Mutating an antibody Fv against a HEAT repeat protein

The starting design is an antibody Fv, a pair of heavy-chain and light-chain variable domains, set against a mostly helical surface of a HEAT repeat domain-containing protein from Chloroflexota. All structures and outcomes here are computed, not measured, and real binding may differ.

Target: MLAFGYNIIVKLLAYLFHLKEYIVGVNQKLLEYHIGRLKDKRVEVRLQSIQELVLLNDIGALDALRDVFTNDSDVEVRKAAQEAGRVIFKNQASNSTG

Starting design: VH: QVQLQQPGTDLVKPGASVKLSCKASGYNLTHAVVHWVKQRPGQGLEWIGNIFASTGKINQNEKFKNKATLTVDKSSSTAYMHLSSLTSEDSAVYYCAISDWANDYWGQGTTLTVSS VL: DIVMTQSQKFMSTSVGDRVSVTCKASQNIYNFVAWYQQKPGQSPKALIYSADKRYSGVPDRFTGSGSGTDFTLTISDVQSEDLTEYFCEQYNSKPITFGGGTKLEIK

Modelled complex:
Amino acid sequence: MLAFGYNIIVKLLAYLFHLKEYIVGVNQKLLEYHIGRLKDKRVEVRLQSIQELVLLNDIGALDALRDVFTNDSDVEVRKAAQEAGRVIFKNQASNSTG
Amino acid sequence: QVQLQQPGTDLVKPGASVKLSCKASGYNLTHAVVHWVKQRPGQGLEWIGNIFASTGKINQNEKFKNKATLTVDKSSSTAYMHLSSLTSEDSAVYYCAISDWANDYWGQGTTLTVSS
Amino acid sequence: DIVMTQSQKFMSTSVGDRVSVTCKASQNIYNFVAWYQQKPGQSPKALIYSADKRYSGVPDRFTGSGSGTDFTLTISDVQSEDLTEYFCEQYNSKPITFGGGTKLEIK
């Protein structure tokens, strides 16, 4: 009885660990994909990628967003990048323990 | 807390070069954009340029193109500005600053005096 | 280069007053304006970004407004510690440029 329940729990923890590793890999690929699209020639694509980076809420986007905010030729892209960076940054601060 | 440590003063002769330092503590400089600003007495602020610590990318005021060179040493958390061919016009207070998404951090400034 | 003009170098005011510091850009800079306070012998302190957004810890009496070319920093209920110098900054285009400053003095 107890040995059977233990085996199920260990298998569930192993599956959850494997699922977590898979999700981390997918999120990293999505992050890299949308960072790459920040260099697209089309304004619409750059704006869409900024929105997706906000949804991912990953601190790995902040360097790229600062570059876009500082250097993009389009004013609406610069505004969007600044707002996206603020949102992601504030979410990280609220999740921190001091 | 976040601190940008700059030497308080530096005295140099005309024609020499100087390397001004800006050491960050309490902040991960790896993701910082470090700005350098010049202020002469009784005058306004002049932006010299910035450097992205992560990539080494530099944006610089054309006025300072042949005067100032910006670098970052991530391992020591220190940004540097090298000023060459110094003249009395280079006598000023030089600030380093980091502007993150919600906060603005400034060093205390280095007072550079170029005097014969 | 974008010129930021603060037409008044000095302004007289009293504690409790409402005072407005103005800044005019030589071309459209949208809302890419910051305001700084600088006390004698100290480094600048950022007050406002994006023309009207306060940095953390900046008192509510500091209000930014404007867009395009005309920008205003308004200080309501002036305090004695506010009697110092204020600079506008544009960060729309490189090089980043600053206004010449406005010094608030006691009347």

Residues are numbered sequentially along each chain, not by an antibody scheme. The heavy-chain loops meet the target around Asp63, Arg66 and Asp67 and reach across to Phe89, while the light-chain loops lie over Phe69, Val75, Arg78 and Lys79. Each step is compared with the parent sequence, the best design up to that point.

Step 1. Heavy-chain tryptophan 101, in CDR-H3, is mutated to asparagine. The tryptophan lies against target Leu65, Arg66, Phe69, Gln82, Gly85, Arg86 and Phe89. Against the parent sequence, the variant loses on predicted affinity and is dropped. It cannot be placed reliably on the target, probably because a small amide cannot fill the space of an indole ring.

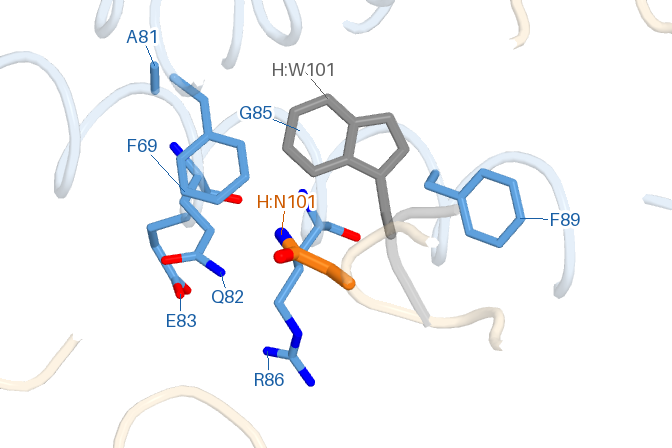
Heavy-chain tryptophan 101 (gray) to asparagine (orange), with the variant laid onto the earlier pose, among target residues (blue) including Phe69, Gln82, Arg86 and Phe89. Throughout, dashed lines are the polar contacts of just the one model drawn; a bond that most other predictions lack is treated as absent in the text.

Step 2. Heavy-chain histidine 31, in CDR-H1, is mutated to lysine. The histidine hydrogen-bonds to target Asp63. The predicted result is a regression, so the parent sequence stands. No dependable binding mode emerges. Although lysine could pair with aspartate, its long, flexible chain may fit less well than the compact ring.

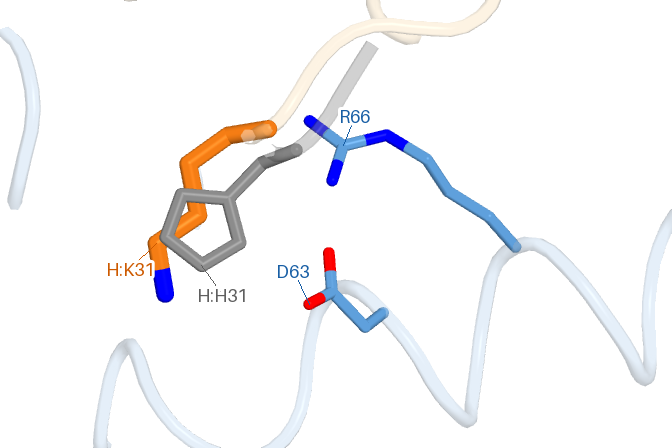
Heavy-chain histidine 31 to lysine, with target Asp63 and Arg66.

Step 3. Consider heavy-chain serine 99 to glutamate together with light-chain tyrosine 49 to lysine. The serine, in CDR-H3, has no lasting target contact, while the framework tyrosine rests on target Arg86 and hydrogen-bonds to it. The pair is expected to improve binding and enters the parent sequence. Heavy-chain Glu99 forms a salt bridge with target Arg66, and heavy-chain His31 gains contact with target Leu62. Light-chain Lys49 holds no steady contact, and light-chain Ser50 loses its hydrogen bond to target Gln82. The new charge pair plausibly outweighs these losses, though neither mutation is tested alone.

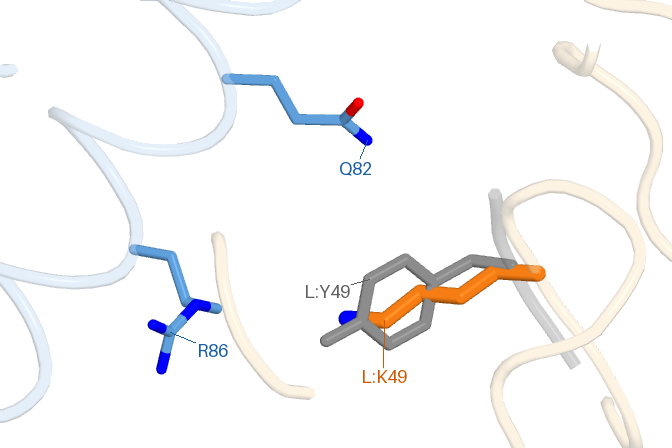
Light-chain tyrosine 49 to lysine, with target Gln82 and Arg86.

Step 4. Heavy-chain histidine 31 is mutated to glutamate. The histidine now touches target Ile59 and Leu62 as well as bonding to Asp63. This mutation is predicted to weaken the interaction greatly and is discarded. The variant's position on the target is uncertain. Repulsion from Asp63 may contribute, but since lysine also fares poorly, the ring itself seems to matter.

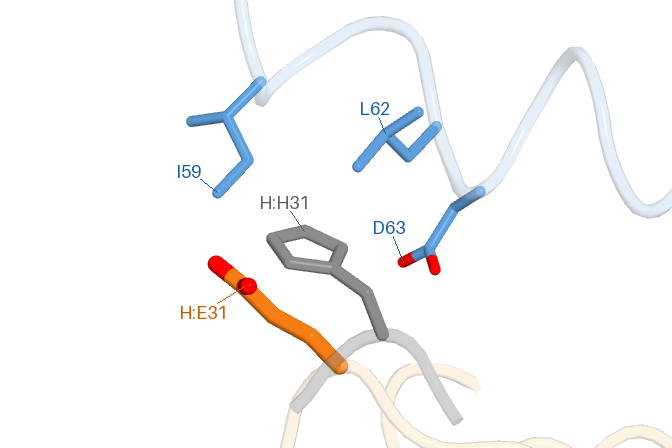
Heavy-chain histidine 31 to glutamate, with target Ile59, Leu62 and Asp63.

Step 5. Light-chain tyrosine 30 is mutated to phenylalanine, and light-chain phenylalanine 32 to leucine. Both CDR-L1 rings touch target Val75, and the second also lies along Arg78 and Lys79. In this binder, the pair sharply reduces predicted binding and is not kept. No trustworthy arrangement of the complex is found. Losing the flat ring at light-chain position 32 is a plausible cause, but the two effects cannot be separated.

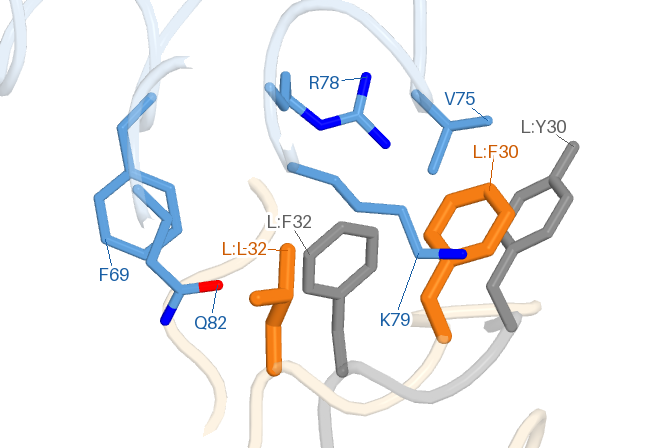
Light-chain tyrosine 30 to phenylalanine and phenylalanine 32 to leucine, with target Phe69, Val75, Arg78, Lys79 and Gln82.

Step 6. Heavy-chain tryptophan 101 is mutated to glutamine. Its ring currently spans target Leu62, Leu65, Arg66, Gln82, Gly85, Arg86 and Phe89. The variant loses heavily to the parent sequence on predicted affinity and is set aside. Its docking is again unresolved. Neither amide substitutes for tryptophan, which suggests that this site needs a broad, largely nonpolar surface.

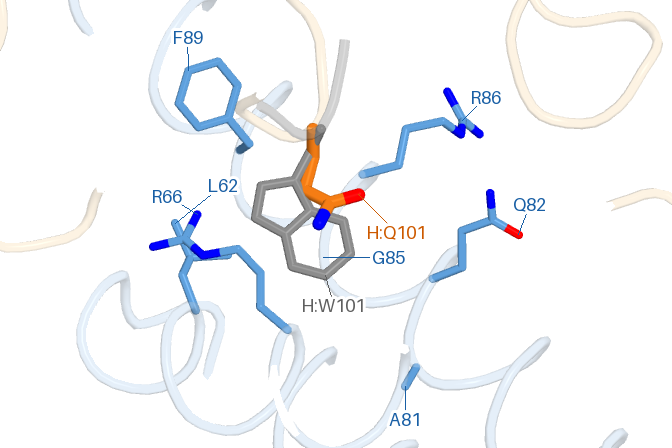
Heavy-chain tryptophan 101 to glutamine, with target residues including Leu62, Arg66, Gln82, Arg86 and Phe89.

Step 7. Heavy-chain threonine 30, which only grazes target Asp63, is mutated to lysine. The prediction shows essentially no change, and the parent sequence stays. The lysine finds no stable partner, so this position probably lies too far toward the rim to matter much.

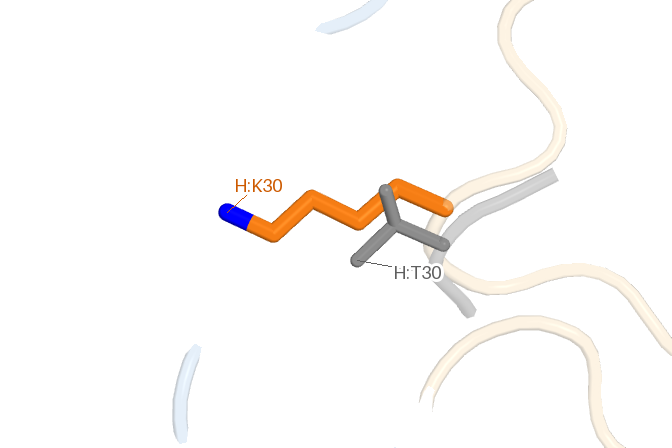
Heavy-chain threonine 30 to lysine, with no target residue close enough to be drawn.

Step 8. Consider heavy-chain lysine 57 to serine, at a CDR-H2 position that forms a salt bridge with target Asp67. The mutation is expected to leave binding about the same and is not adopted. The serine makes no persistent contact, while heavy-chain Phe52 gains one with target Thr70. The bridge may be worth little, as is common where water competes for the charges, or the new packing may compensate.

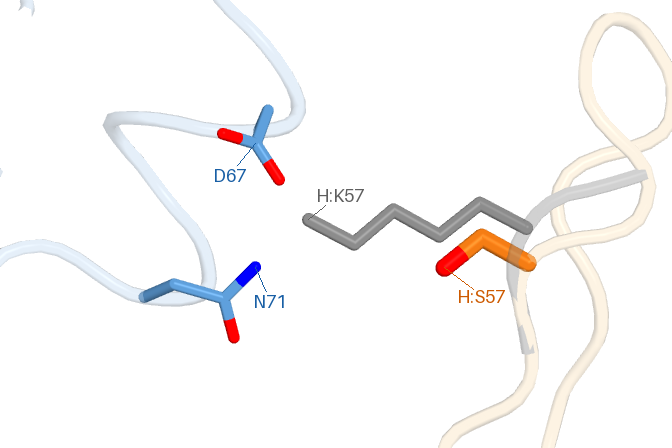
Heavy-chain lysine 57 to serine, with target Asp67 and Asn71.

Step 9. Heavy-chain alanine 102 is mutated to valine, and light-chain tyrosine 30 to aspartate. The alanine touches target Phe89, and the tyrosine target Val75. Together they are predicted to strengthen the interaction greatly, and both join the parent sequence. The valine reaches target Lys90 as well as Phe89, while the aspartate stays on Val75 and forms a salt bridge with target Lys79. Light-chain Asn92 gains a backbone hydrogen bond to target Arg78, and heavy-chain His31 loses its bond to target Asp63. Fuller packing and complementary charge may both contribute.

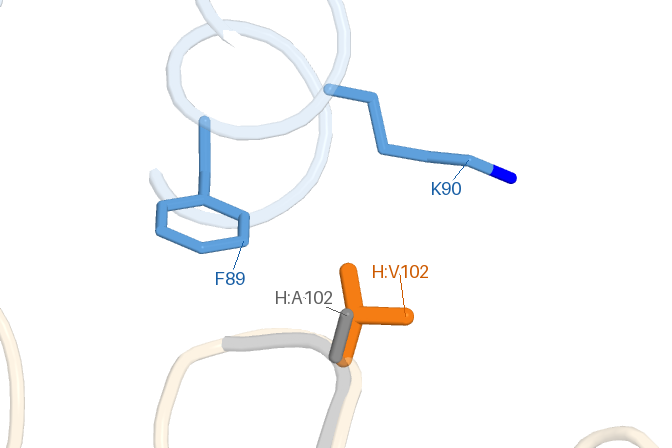
Heavy-chain alanine 102 to valine, with target Phe89 and Lys90.

Step 10. Light-chain asparagine 92, in CDR-L3, is mutated to phenylalanine. The asparagine bonds to target Arg78 through both side chain and backbone. In this binder, the mutation boosts predicted binding and is carried forward. The backbone bond survives and the ring settles against target Val75, although heavy-chain Trp101 loses contact with target Arg86. An aromatic ring may cover this partly nonpolar patch better than an amide.

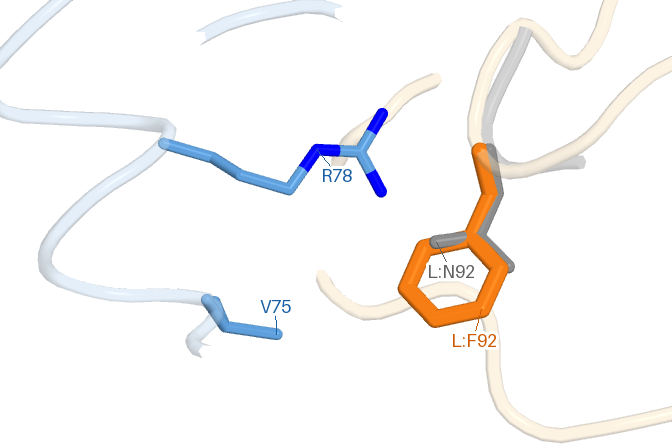
Light-chain asparagine 92 to phenylalanine, with target Val75 and Arg78.

Step 11. Heavy-chain valine 102, which rests on target Phe89 and Lys90, is mutated to isoleucine. The variant roughly ties with the parent sequence on predicted affinity, so valine stays. Isoleucine touches the same residues, and its extra carbon apparently adds little.

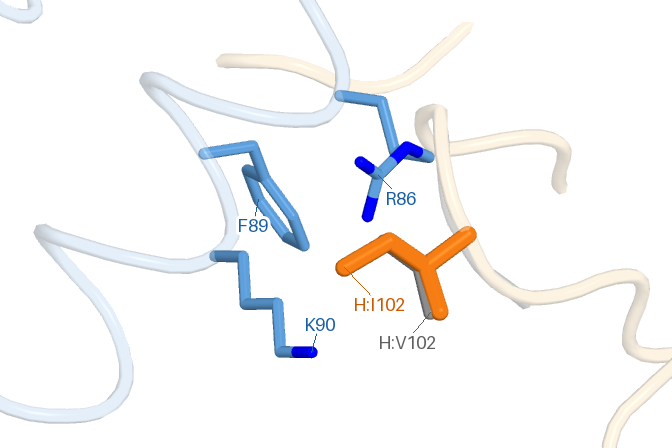
Heavy-chain valine 102 to isoleucine, with target Arg86, Phe89 and Lys90.

Step 12. Light-chain phenylalanine 92 is mutated to tyrosine. The phenylalanine touches target Val75, with its backbone bonded to Arg78. The computed outcome is little changed, and phenylalanine is retained. Tyrosine keeps the backbone bond but not the Val75 contact, so that contact alone does not explain the result of step 10.

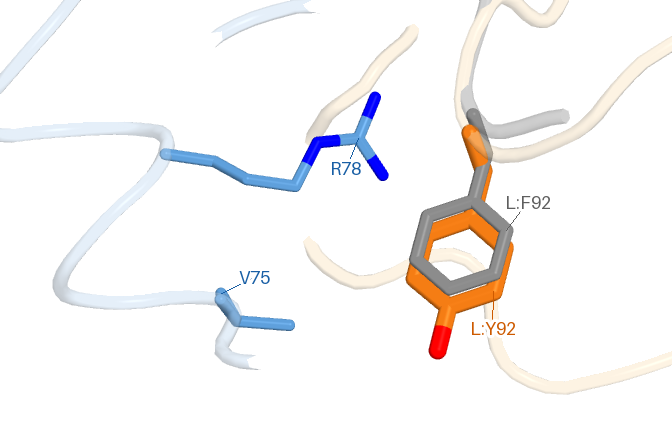
Light-chain phenylalanine 92 to tyrosine, with target Val75 and Arg78.

Step 13. Consider light-chain aspartate 30 to histidine with light-chain phenylalanine 92 to tryptophan. Both original residues touch target Val75; the aspartate also pairs with Lys79, and the phenylalanine backbone bonds to Arg78. The combination is expected to worsen binding markedly and is rejected. Both replacements still touch Val75, and the tryptophan keeps the backbone bond while adding packing against Arg78, but the salt bridge disappears. That loss is a likely cause, though the bulkier ring could also be responsible.

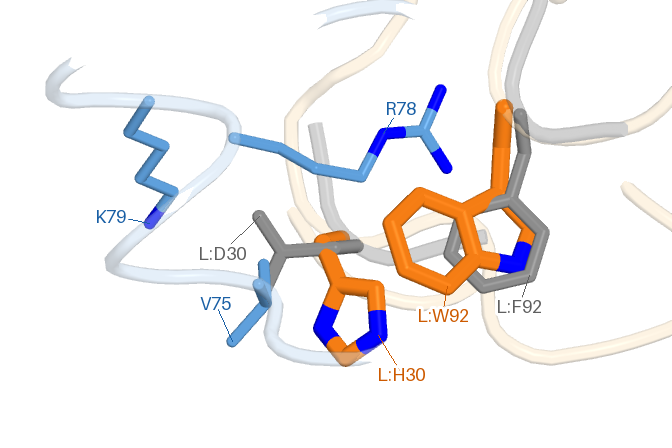
Light-chain aspartate 30 to histidine and phenylalanine 92 to tryptophan, with target Val75, Arg78 and Lys79.

Step 14. Light-chain aspartate 30 is mutated to phenylalanine, and light-chain phenylalanine 92 to threonine, starting from the same contacts with target Val75, Arg78 and Lys79. This pair is predicted to weaken the interaction severely, leaving the parent sequence unchanged. The new phenylalanine touches Val75, the threonine keeps only the backbone bond, and heavy-chain Trp101 regains target Arg86. As in step 13, the bridge to Lys79 is gone, which points to the aspartate's importance without isolating it.

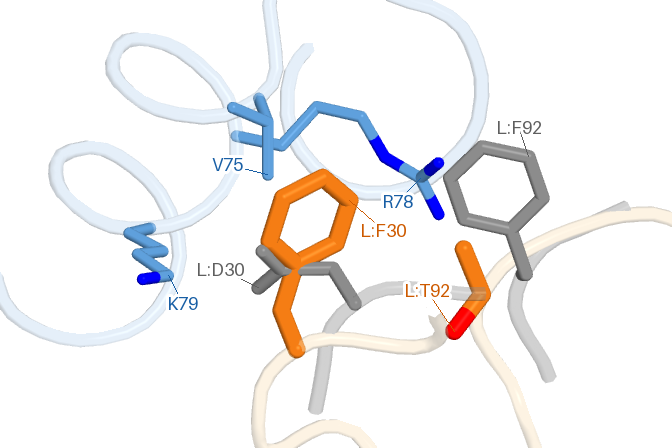
Light-chain aspartate 30 to phenylalanine and phenylalanine 92 to threonine, with target Val75, Arg78 and Lys79.

Step 15. Heavy-chain phenylalanine 52, which lies against target Arg66 from CDR-H2, is mutated to tryptophan. In this binder, the mutation raises predicted affinity and is kept. The larger ring covers target Asp67 as well as Arg66. Heavy-chain His31 gains contact with target Phe89 and heavy-chain Trp101 with target Arg86, while light-chain Tyr91 loses a backbone bond to target Arg78. The indole probably offers the arginine and its neighbor a wider surface.

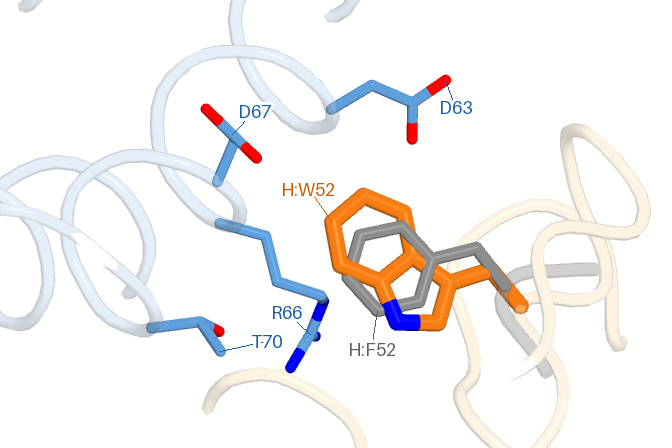
Heavy-chain phenylalanine 52 to tryptophan, with target Asp63, Arg66, Asp67 and Thr70.

This last variant is the best overall and is predicted to bind far better than the starting design, with a confidently modelled interface. It carries the mutations to heavy-chain Trp52, Glu99 and Val102 and to light-chain Asp30, Lys49 and Phe92.

Final design: VH: QVQLQQPGTDLVKPGASVKLSCKASGYNLTHAVVHWVKQRPGQGLEWIGNIWASTGKINQNEKFKNKATLTVDKSSSTAYMHLSSLTSEDSAVYYCAIEDWVNDYWGQGTTLTVSS VL: DIVMTQSQKFMSTSVGDRVSVTCKASQNIDNFVAWYQQKPGQSPKALIKSADKRYSGVPDRFTGSGSGTDFTLTISDVQSEDLTEYFCEQYFSKPITFGGGTKLEIK

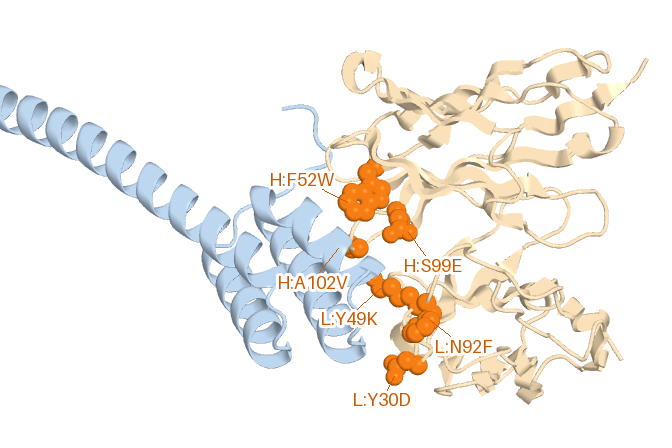
The final complex, with the target pale blue, the binder pale orange and side chains that differ from the start as orange spheres.

Against this target, the predictions favor a large aromatic center. Heavy-chain Trp101 spans the target surface from Leu62 to Phe89, heavy-chain Trp52 covers target Arg66 and Asp67, and light-chain Phe32 lies over target Phe69, Val75, Arg78 and Lys79. They also favor histidine at heavy-chain 31, and phenylalanine or tyrosine at light-chain 92, whose backbone bonds to target Arg78.

On the evidence of paired mutations, they favor acidic residues at heavy-chain 99 and light-chain 30, facing target Arg66 and Lys79, and a branched nonpolar residue at heavy-chain 102, beside target Phe89 and Lys90. Heavy-chain positions 30 and 57 appear tolerant. The changes to avoid are amides at heavy-chain 101, lysine or glutamate at heavy-chain 31, and, less certainly, loss of the ring at light-chain 32 or the negative charge at light-chain 30.